Tuning a nanobody against a Sphingomonas GAF domain

The target is a GAF domain-containing protein from Sphingomonas, possibly just one domain of it: MSPHPANEAQREQAVIRSGALHATGRAELQRVVDLACETFVAPMSSVSIVFRDWQYLIATKGMKAGVYRRSTSFCGHAIMAPDTTFCVPDATRDPRFAGNPVVTDGMELRFYAGAPIIDDHGLPLGTICVIDVEPREPISPSEAQCLETLAADIMAIFHRHALVPTGEPV

The starting binder is a nanobody: QVQLAESGGGLVQPGGSLRLSCSASGGTFGITIWGWYRQAPGKQRELVASIFEGGFVGTNYADSVKGRFTISRDNVEKRVYLEMNNLKPEDTAVYYCNAVDPYGEYWGQGTQVTVSS

The two are predicted to dock like this:
């Protein structure tokens, strides 16, 4: 079960104010997941937003978009340390995930690397990740920086589409 | 600003049915997430059902209501519904409508559902 950070109320407000939950299906986000798969030669990528008990896969490549439980998510763990890229080289050998349904059943996830998407106040909204059904070597510092750059690009996409906070139409 | 109004609550016998409705007024943006939450006396508010529409449609239900309750929405009328069938005494609670748009999150004032023989 993924943990909740101590600042969860502030993080929830950051998610709402970012507009991320309204960004599903945007072509700019699709280009990010496509680039992630290409760059990492990975079969799967997603932009995942963590809100309350759910993860919202708002852009995907190689996997189904949808709303999934936060309690079994990898991104729920990744946002707990927002200043680092989260990497699980082989989920079957990680005590946090070896019994996870996405590892033991269904997708049979083995490799996960995800960079938190960080707002202007240091609050993580979710992740950009790459996923494989085969284990991999731990990501290098340059690979982690690549994911972190994509996370910053996603935050920039959210900023360009942000609405006026007073409720007036844009 | 967005204001939410629930209706459709009431007293019903076990095994009965109710249909809750919630309407949004104010605001100029479509609602991306509608939710129904409930709170029994002395308990924490819990999710009952939610419906997401942003580029796909996704519905989620609490395990205790799956198969008995159905959430649906009308984007033109800015309404969400909760069809509740085969009601049980443990469904007794105040039911709250919840909505999320680009500017914020909104809650209704609640409607009482009482399931009693």
């Amino acid at each position: 079960m993924s943990p909740h950070p101590a600042n969860e109320a502030q993080r929830e407000q950051a998610v709402i104010r970012s507009g991320a939950l309204h960004a599903t299906g945007r072509a700019e986000l699709q280009r990010v997941v496509d680039l992630a798969c290409e760059t990492f030669v990975a079969p799967m990528s997603s932009v995942s937003i963590v809100f309350r008990d759910w993860q919202y896969l708002i852009a995907t490549k190689g996997m189904k978009a949808g709303v999934y439980r936060r309690s079994t998510s990898f991104c729920g763990h990744a946002i707990m340390a927002p200043d680092t890229t989260f990497c699980v080289p082989d989920a079957t050998r990680d005590p946090r995930f070896a019994g996870n349904p996405v590892v033991t059943d269904g997708m049979e996830l083995r490799f996960y690397a995800g960079a938190p998407i960080i707002d202007d106040h240091g609050l993580p909204l979710g992740t950009i990740c790459v996923i494989d059904v085969e284990p991999r070597e731990p990501i290098s510092p340059s690979e982690a920086q690549c994911l972190e750059t994509l996370a910053a690009d996603i935050m920039a996409i959210f900023h360009r589409h942000a609405l006026v906070p007073t409720g007036e139409p844009v | 600003q967005v204001q939410l109004a629930e209706s459709g609550g009431g007293l019903v016998q076990p095994g009965g049915s109710l249909r809750l409705s919630c309407s949004a007024s104010g605001g100029t943006f479509g609602i991306t997430i509608w939710g129904w939450y409930r709170q029994a006396p002395g308990k924490q508010r819990e999710l009952v059902a939610s419906i997401f529409e942003g580029g796909f449609v996704g519905t989620n239900y609490a395990d205790s209501v799956k198969g008995r309750f159905t959430i649906s929405r009308d984007n033109v009328e800015k309404r969400v519904y909760l069809e509740m069938n085969n009601l049980k005494p443990e469904d007794t609670a105040v039911y709250y409508c919840n909505a999320v748009d680009p500017y914020g999150e909104y809650w209704g004032q609640g409607t009482q559902v009482t399931v009693s023989s």

The target site combines helix residues, including Ile16, Leu21 and His22, with a strand surface bearing Phe51, Trp54, Tyr56 and Val67. Loops contribute Thr24 and Arg52, among others.

All structures and binding effects here are computed, not measured. Numbering is sequential along each chain and follows no antibody scheme. Swaps are always in the binder, mostly in its binding loops (CDRs), and the residues they touch are the target's. Each trial is compared with the current lead, initially the starting design.

Trial 1: what does p.Thr32Val + p.Phe52Thr + p.Tyr103Trp do? It alters all three CDRs, whose contacts are unknown because the starting design has no reliable pose.

Prediction: It scores below the start. The variant cannot be placed reliably either, so contacts offer no explanation.

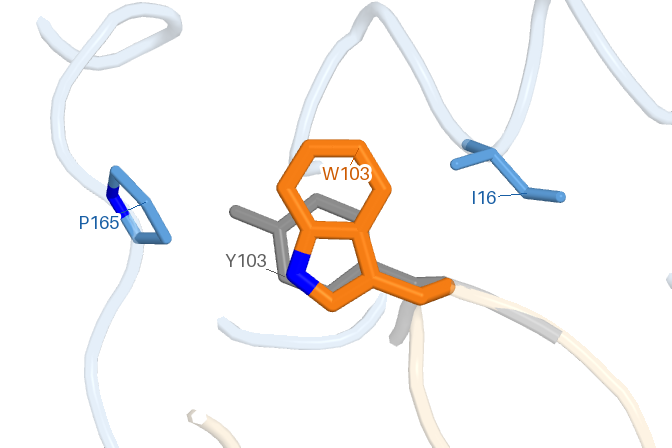
Here p.Tyr103Trp appears near target Ile16 and Pro165, with the old binder overlaid on the new pose (old side chain gray, new orange, target blue). Each close-up shows one of several predicted models, with close polar atoms joined by dashes; a bond that most other predictions lack is treated as absent in the text.

Trial 2: how does p.Phe56Asp fare, trading a CDR2 ring with unknown contacts for an acid?

Prediction: It underperforms in silico, and the pose remains uncertain.

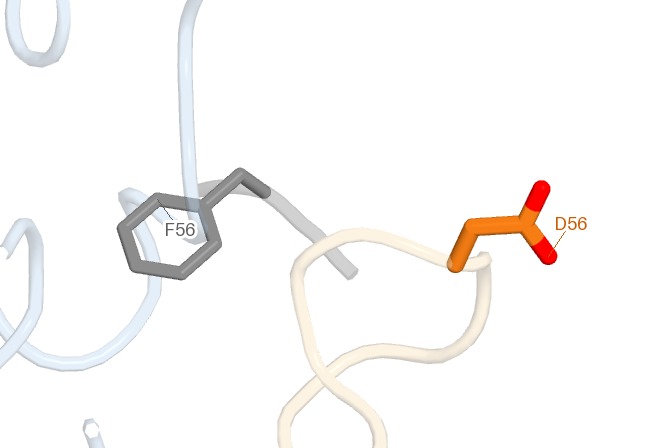
The p.Phe56Asp swap, old binder overlaid on the new pose, has no target residue close enough to draw.

Trial 3: what about p.Asp101Asn, which neutralizes a CDR3 residue with no known partner?

Prediction: This is predicted to weaken binding, again without a dependable pose to explain why.

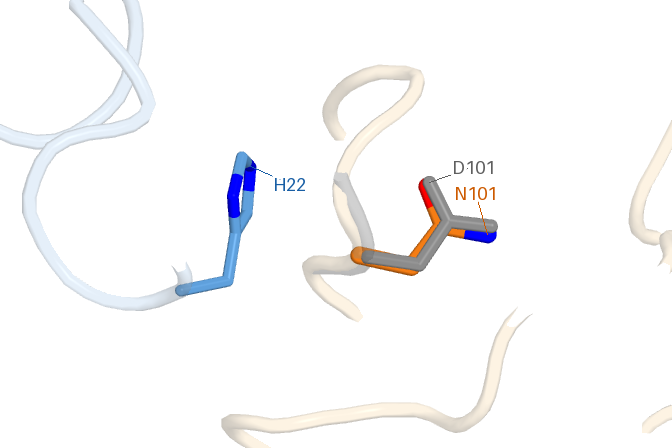
The p.Asp101Asn swap appears near target His22, old binder overlaid on the new pose.

Trial 4: what follows from p.Thr28Ser + p.Tyr103Lys, at CDR1 and CDR3 positions with unresolved contacts?

Prediction: The pair scores level with the start and is not kept. Lys103 rests against target Leu163, while Ser28 finds no consistent partner.

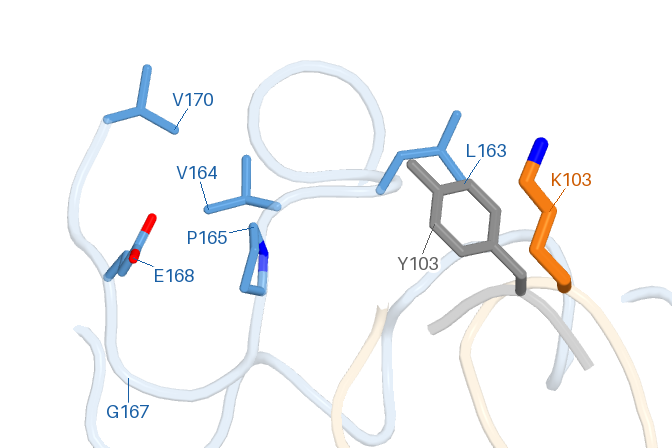
The p.Tyr103Lys swap is shown with target Leu163, Val164 and Pro165.

Trial 5: does a methyl group matter in p.Gly58Ala? This CDR2 glycine has no established contact.

Prediction: The variant scores above the start and becomes the current lead. Ala58 meets target Val67, suggesting a useful hydrophobic contact that glycine lacks the side chain to make.

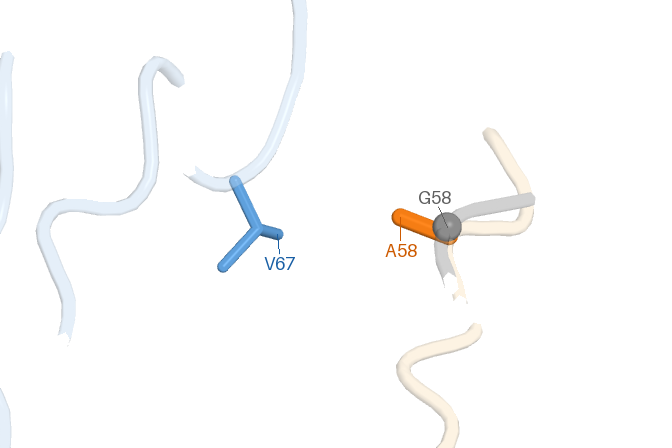
The p.Gly58Ala swap sits beside target Val67.

Trial 6: what happens with p.Asn98Tyr in CDR3, where asparagine only grazes target Arg52?

Prediction: It is predicted to strengthen binding and is carried forward. Tyr98 lies against Arg52 and hydrogen bonds to it, probably thanks to its longer reach. Binder Glu105 also gains a hydrogen bond to target Gln13.

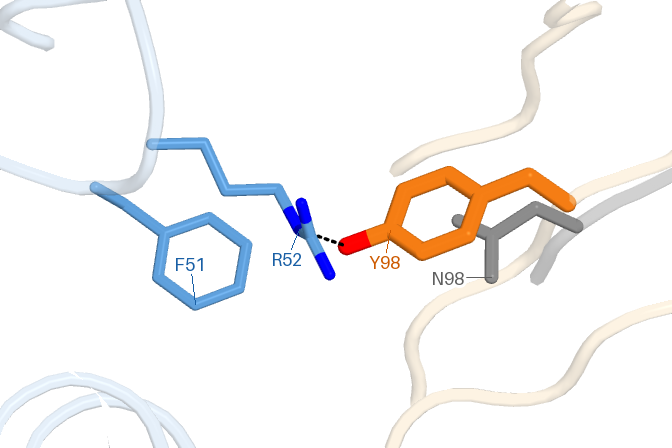
Target Phe51 and Arg52 are drawn with p.Asn98Tyr.

Trial 7: how does p.Val57Thr + p.Pro102Asn + p.Tyr103Arg compare? Val57 has no regular partner, Pro102 contacts target His22, and Tyr103 lies against target Pro165 and Thr166.

Prediction: It scores below the current lead. Asn102 retains His22, but Arg103 merely brushes target Ile16, and binder Thr32 loses its hydrogen bond to His22. Either loss could matter, and no single swap can be blamed.

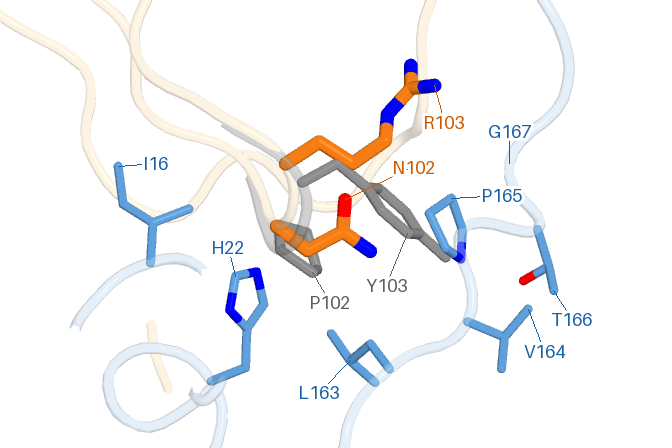
The p.Pro102Asn + p.Tyr103Arg swaps appear with target Ile16, His22, Pro165 and Thr166.

Trial 8: what comes of p.Thr32Val + p.Asp101Thr? Thr32 touches and hydrogen bonds to target His22, while Asp101 skims Ile16 and His22.

Prediction: The pair outperforms the current lead in silico and replaces it. Val32 gives up the hydrogen bond but nestles against target Leu21 and His22, and binder Asn60 picks up target Val67. Thr101 stays marginal. Added hydrophobic contact or removal of the charge may contribute.

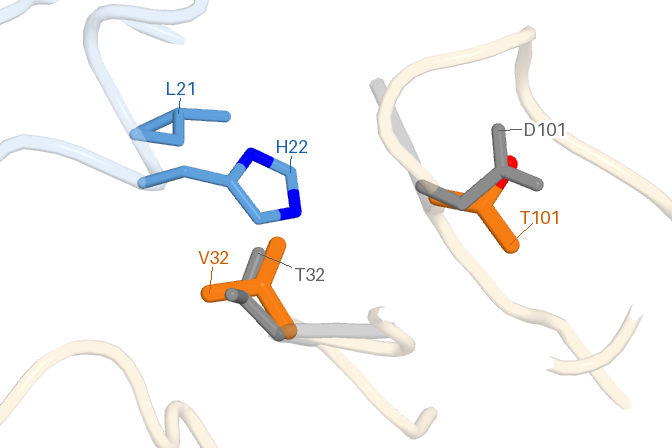
Target Leu21 and His22 accompany p.Thr32Val + p.Asp101Thr.

Trial 9: what does p.Val32Leu + p.Ile33Asp + p.Phe52Ile do? Val32 contacts target Leu21 and His22, Ile33 meets Phe51 and Tyr56, and Phe52 meets Tyr56 and Val67.

Prediction: It scores far below the current lead, and the pose becomes unreliable. Putting aspartate against aromatic rings is plausibly costly, though the other swaps also reshape the interface.

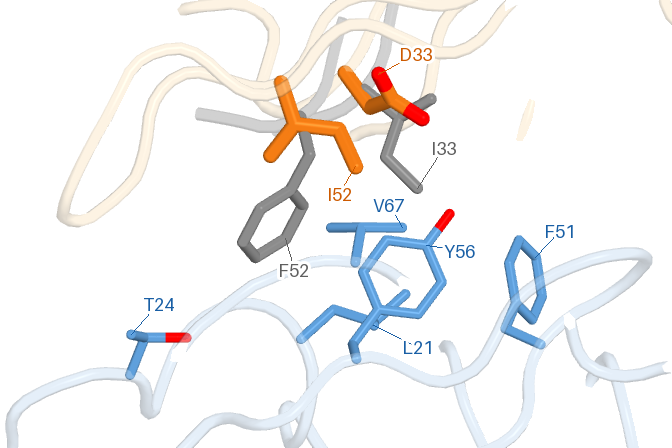
The p.Ile33Asp + p.Phe52Ile swaps are overlaid on the earlier pose near target Phe51, Tyr56 and Val67.

Trial 10: how about p.Ser50Asp + p.Pro102Arg + p.Gly104Ile? Ser50 and Gly104 lightly touch target Trp54 and Ile16, respectively, while Pro102 sits against His22 and Leu163.

Prediction: The combination is predicted to be highly damaging. Asp50 and Ile104 remain peripheral. Arg102 loses Leu163 and approaches target Arg26, so repulsion may outweigh new hydrogen bonds from Arg102 and Tyr103 to the target His161 backbone.

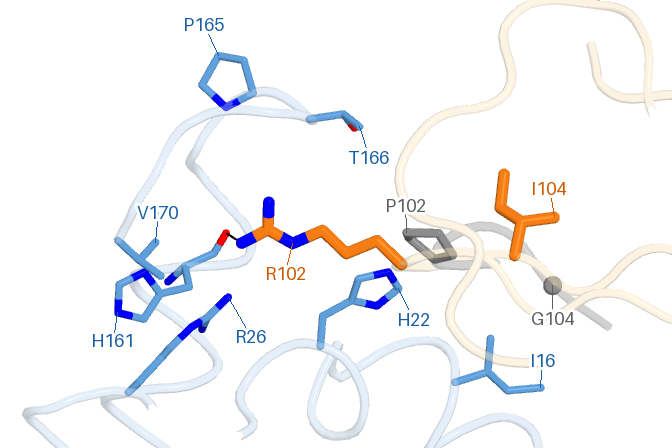
The p.Pro102Arg + p.Gly104Ile swaps appear with target Ile16, His22, Arg26 and His161.

Trial 11: what if p.Pro102Glu alone replaces the proline touching target His22 and Leu163?

Prediction: It underperforms by a wide margin in silico. Glu102 only grazes target His22 and Thr166. Binder Asn60 leaves target Val67, although Tyr103 gains a hydrogen bond to the Thr166 backbone. Lost packing probably hurts in this version of the binder.

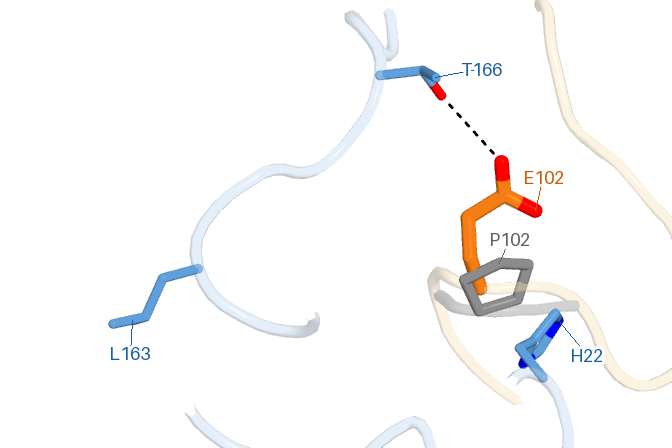
Target His22, Leu163 and Thr166 are drawn with p.Pro102Glu.

Trial 12: how does a neutral replacement, p.Pro102Asn, fare at that same contact?

Prediction: Binding is predicted to weaken. Asn102 keeps target His22 but loses Leu163, and binder Tyr103 leaves target Val164. Proline's rigid ring may help position CDR3 in the current lead.

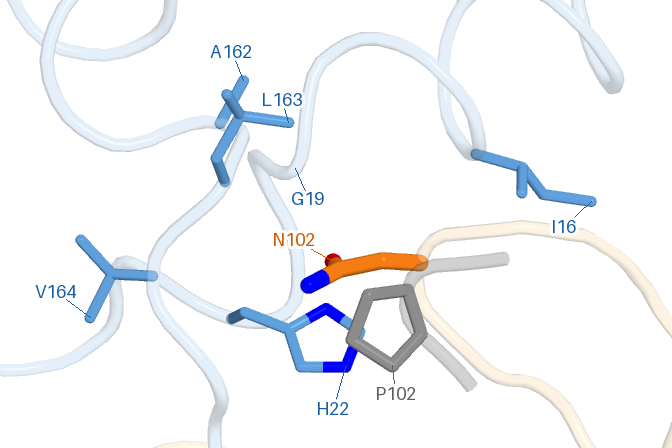
The p.Pro102Asn swap appears with target His22, Leu163 and Val164.

Trial 13: what follows from p.Glu53Met + p.Tyr98Asn + p.Tyr103Arg? Glu53 has no stable partner, Tyr98 hydrogen bonds to target Arg52, and Tyr103 contacts target Val164.

Prediction: This scores far below the current lead, with no trustworthy pose. Undoing the Tyr98 gain probably contributes, but its share is not isolated.

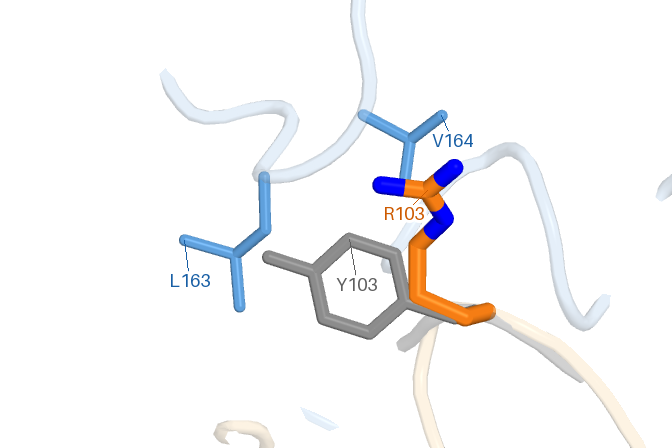
The p.Tyr103Arg swap is overlaid on the earlier pose near target Leu163 and Val164.

Trial 14: what does p.Gly54Val do in CDR2, where glycine makes a backbone hydrogen bond to target Thr24?

Prediction: It underperforms in silico. Val54 touches target His22 and Thr24 without that bond. Binder Phe52 gains Thr24, but Val32, Asn60 and Tyr103 lose contacts, suggesting that the bulk shifts the binder.

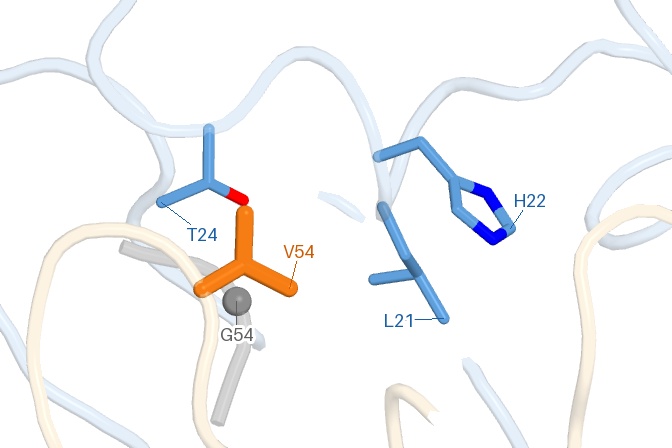
Target Leu21, His22 and Thr24 accompany p.Gly54Val.

Trial 15: how does p.Phe52Val compare, shrinking the side chain that rests on target Tyr56 and Val67?

Prediction: It is predicted to weaken binding sharply. No reliable pose remains, perhaps because valine cannot span both partners as the ring does.

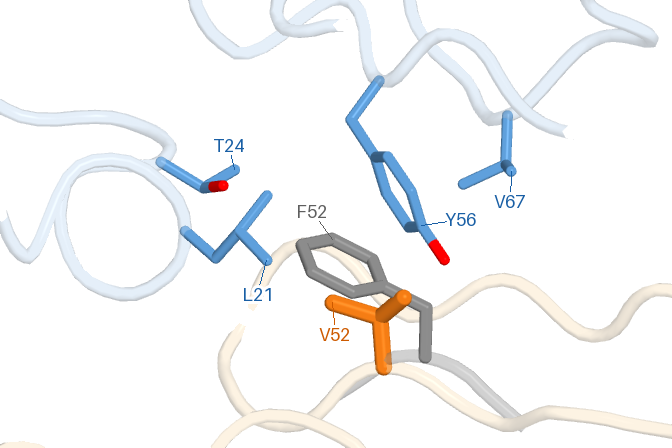
The p.Phe52Val swap appears with target Leu21, Thr24, Tyr56 and Val67.

Trial 16: what comes of p.Gly30Ser + p.Glu53Val + p.Pro102Glu? Gly30 makes a backbone hydrogen bond to target His22, Glu53 lacks a regular contact, and Pro102 meets His22 and Leu163.

Prediction: The trio is predicted to be advantageous and becomes the current lead. Ser30 keeps the backbone bond, Val53 has no steady partner, and Glu102 skims target Ile16 and His22. Binder Glu105 gains target Phe51, while Asn60 loses target Val67. These contacts do not explain the contrast with p.Pro102Glu alone, though removing Glu53 might offset the added charge.

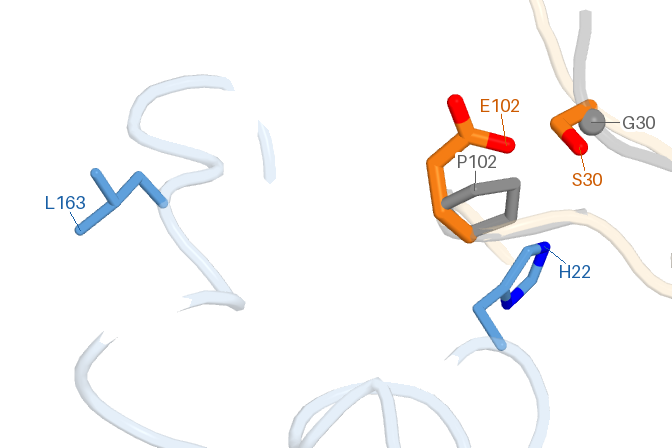
Target His22 and Leu163 are drawn with p.Gly30Ser + p.Pro102Glu.

Trial 17: what happens with p.Gly55Asp, at a CDR2 glycine that just brushes target Thr24?

Prediction: It scores far below the current lead. Asp55 contacts target Thr24 and Gly25 and makes a backbone hydrogen bond to Thr24. However, binder Gly54 loses its own bond to Thr24, Phe56 leaves target Val67, and Tyr103 leaves target Val164. Glycine may permit a loop shape that serves its neighbors better.

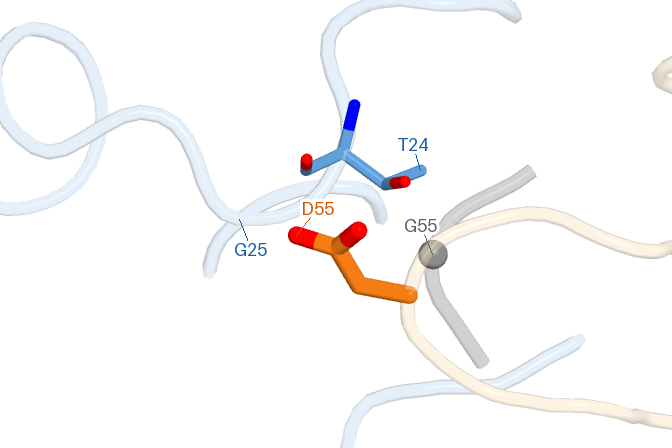
The p.Gly55Asp swap sits beside target Thr24 and Gly25.

The best design comes from trial 16 and scores far above the start, with a confidently predicted interface. It carries p.Gly30Ser + p.Thr32Val + p.Glu53Val + p.Gly58Ala + p.Asn98Tyr + p.Asp101Thr + p.Pro102Glu.

Its sequence is: QVQLAESGGGLVQPGGSLRLSCSASGGTFSIVIWGWYRQAPGKQRELVASIFVGGFVATNYADSVKGRFTISRDNVEKRVYLEMNNLKPEDTAVYYCYAVTEYGEYWGQGTQVTVSS

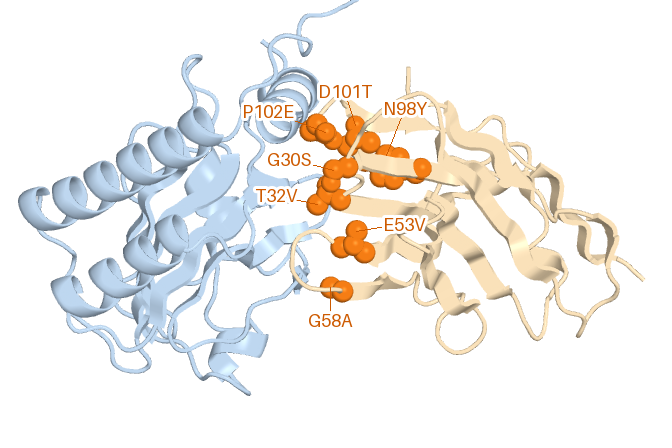
The final complex shows the target in pale blue, the binder in pale orange and side chains changed from the start as orange spheres.

For this target, the predictions favor hydrophobic cover over the strand surface. Single swaps support an aromatic ring at binder position 52, against target Tyr56 and Val67, and a small alanine at 58, also against Val67. In the final model, binder Ile33 and Val100 cover target Phe51, framework Leu47 and Asn60 meet target Trp54, and Phe56 spans target Thr24 and Ala65 through Val67. Beyond that surface, binder Val32 meets target Leu21 and His22, and Tyr103 meets target Val164.

Among polar contacts, the predictions favor a tyrosine at 98 that hydrogen bonds to target Arg52. Binder Glu105 forms a salt bridge with the same arginine, despite lying near target Glu12. Backbone hydrogen bonds link binder positions 30 and 54 to target His22 and Thr24, respectively.

The predictions argue against enlarging binder Gly54 or Gly55 and against shrinking Phe52. More tentatively, they disfavor an acid at 33 or 56 and arginine at 102 or 103. Position 102 is best judged in context, since glutamate there scores far lower alone yet belongs to the top-scoring combination.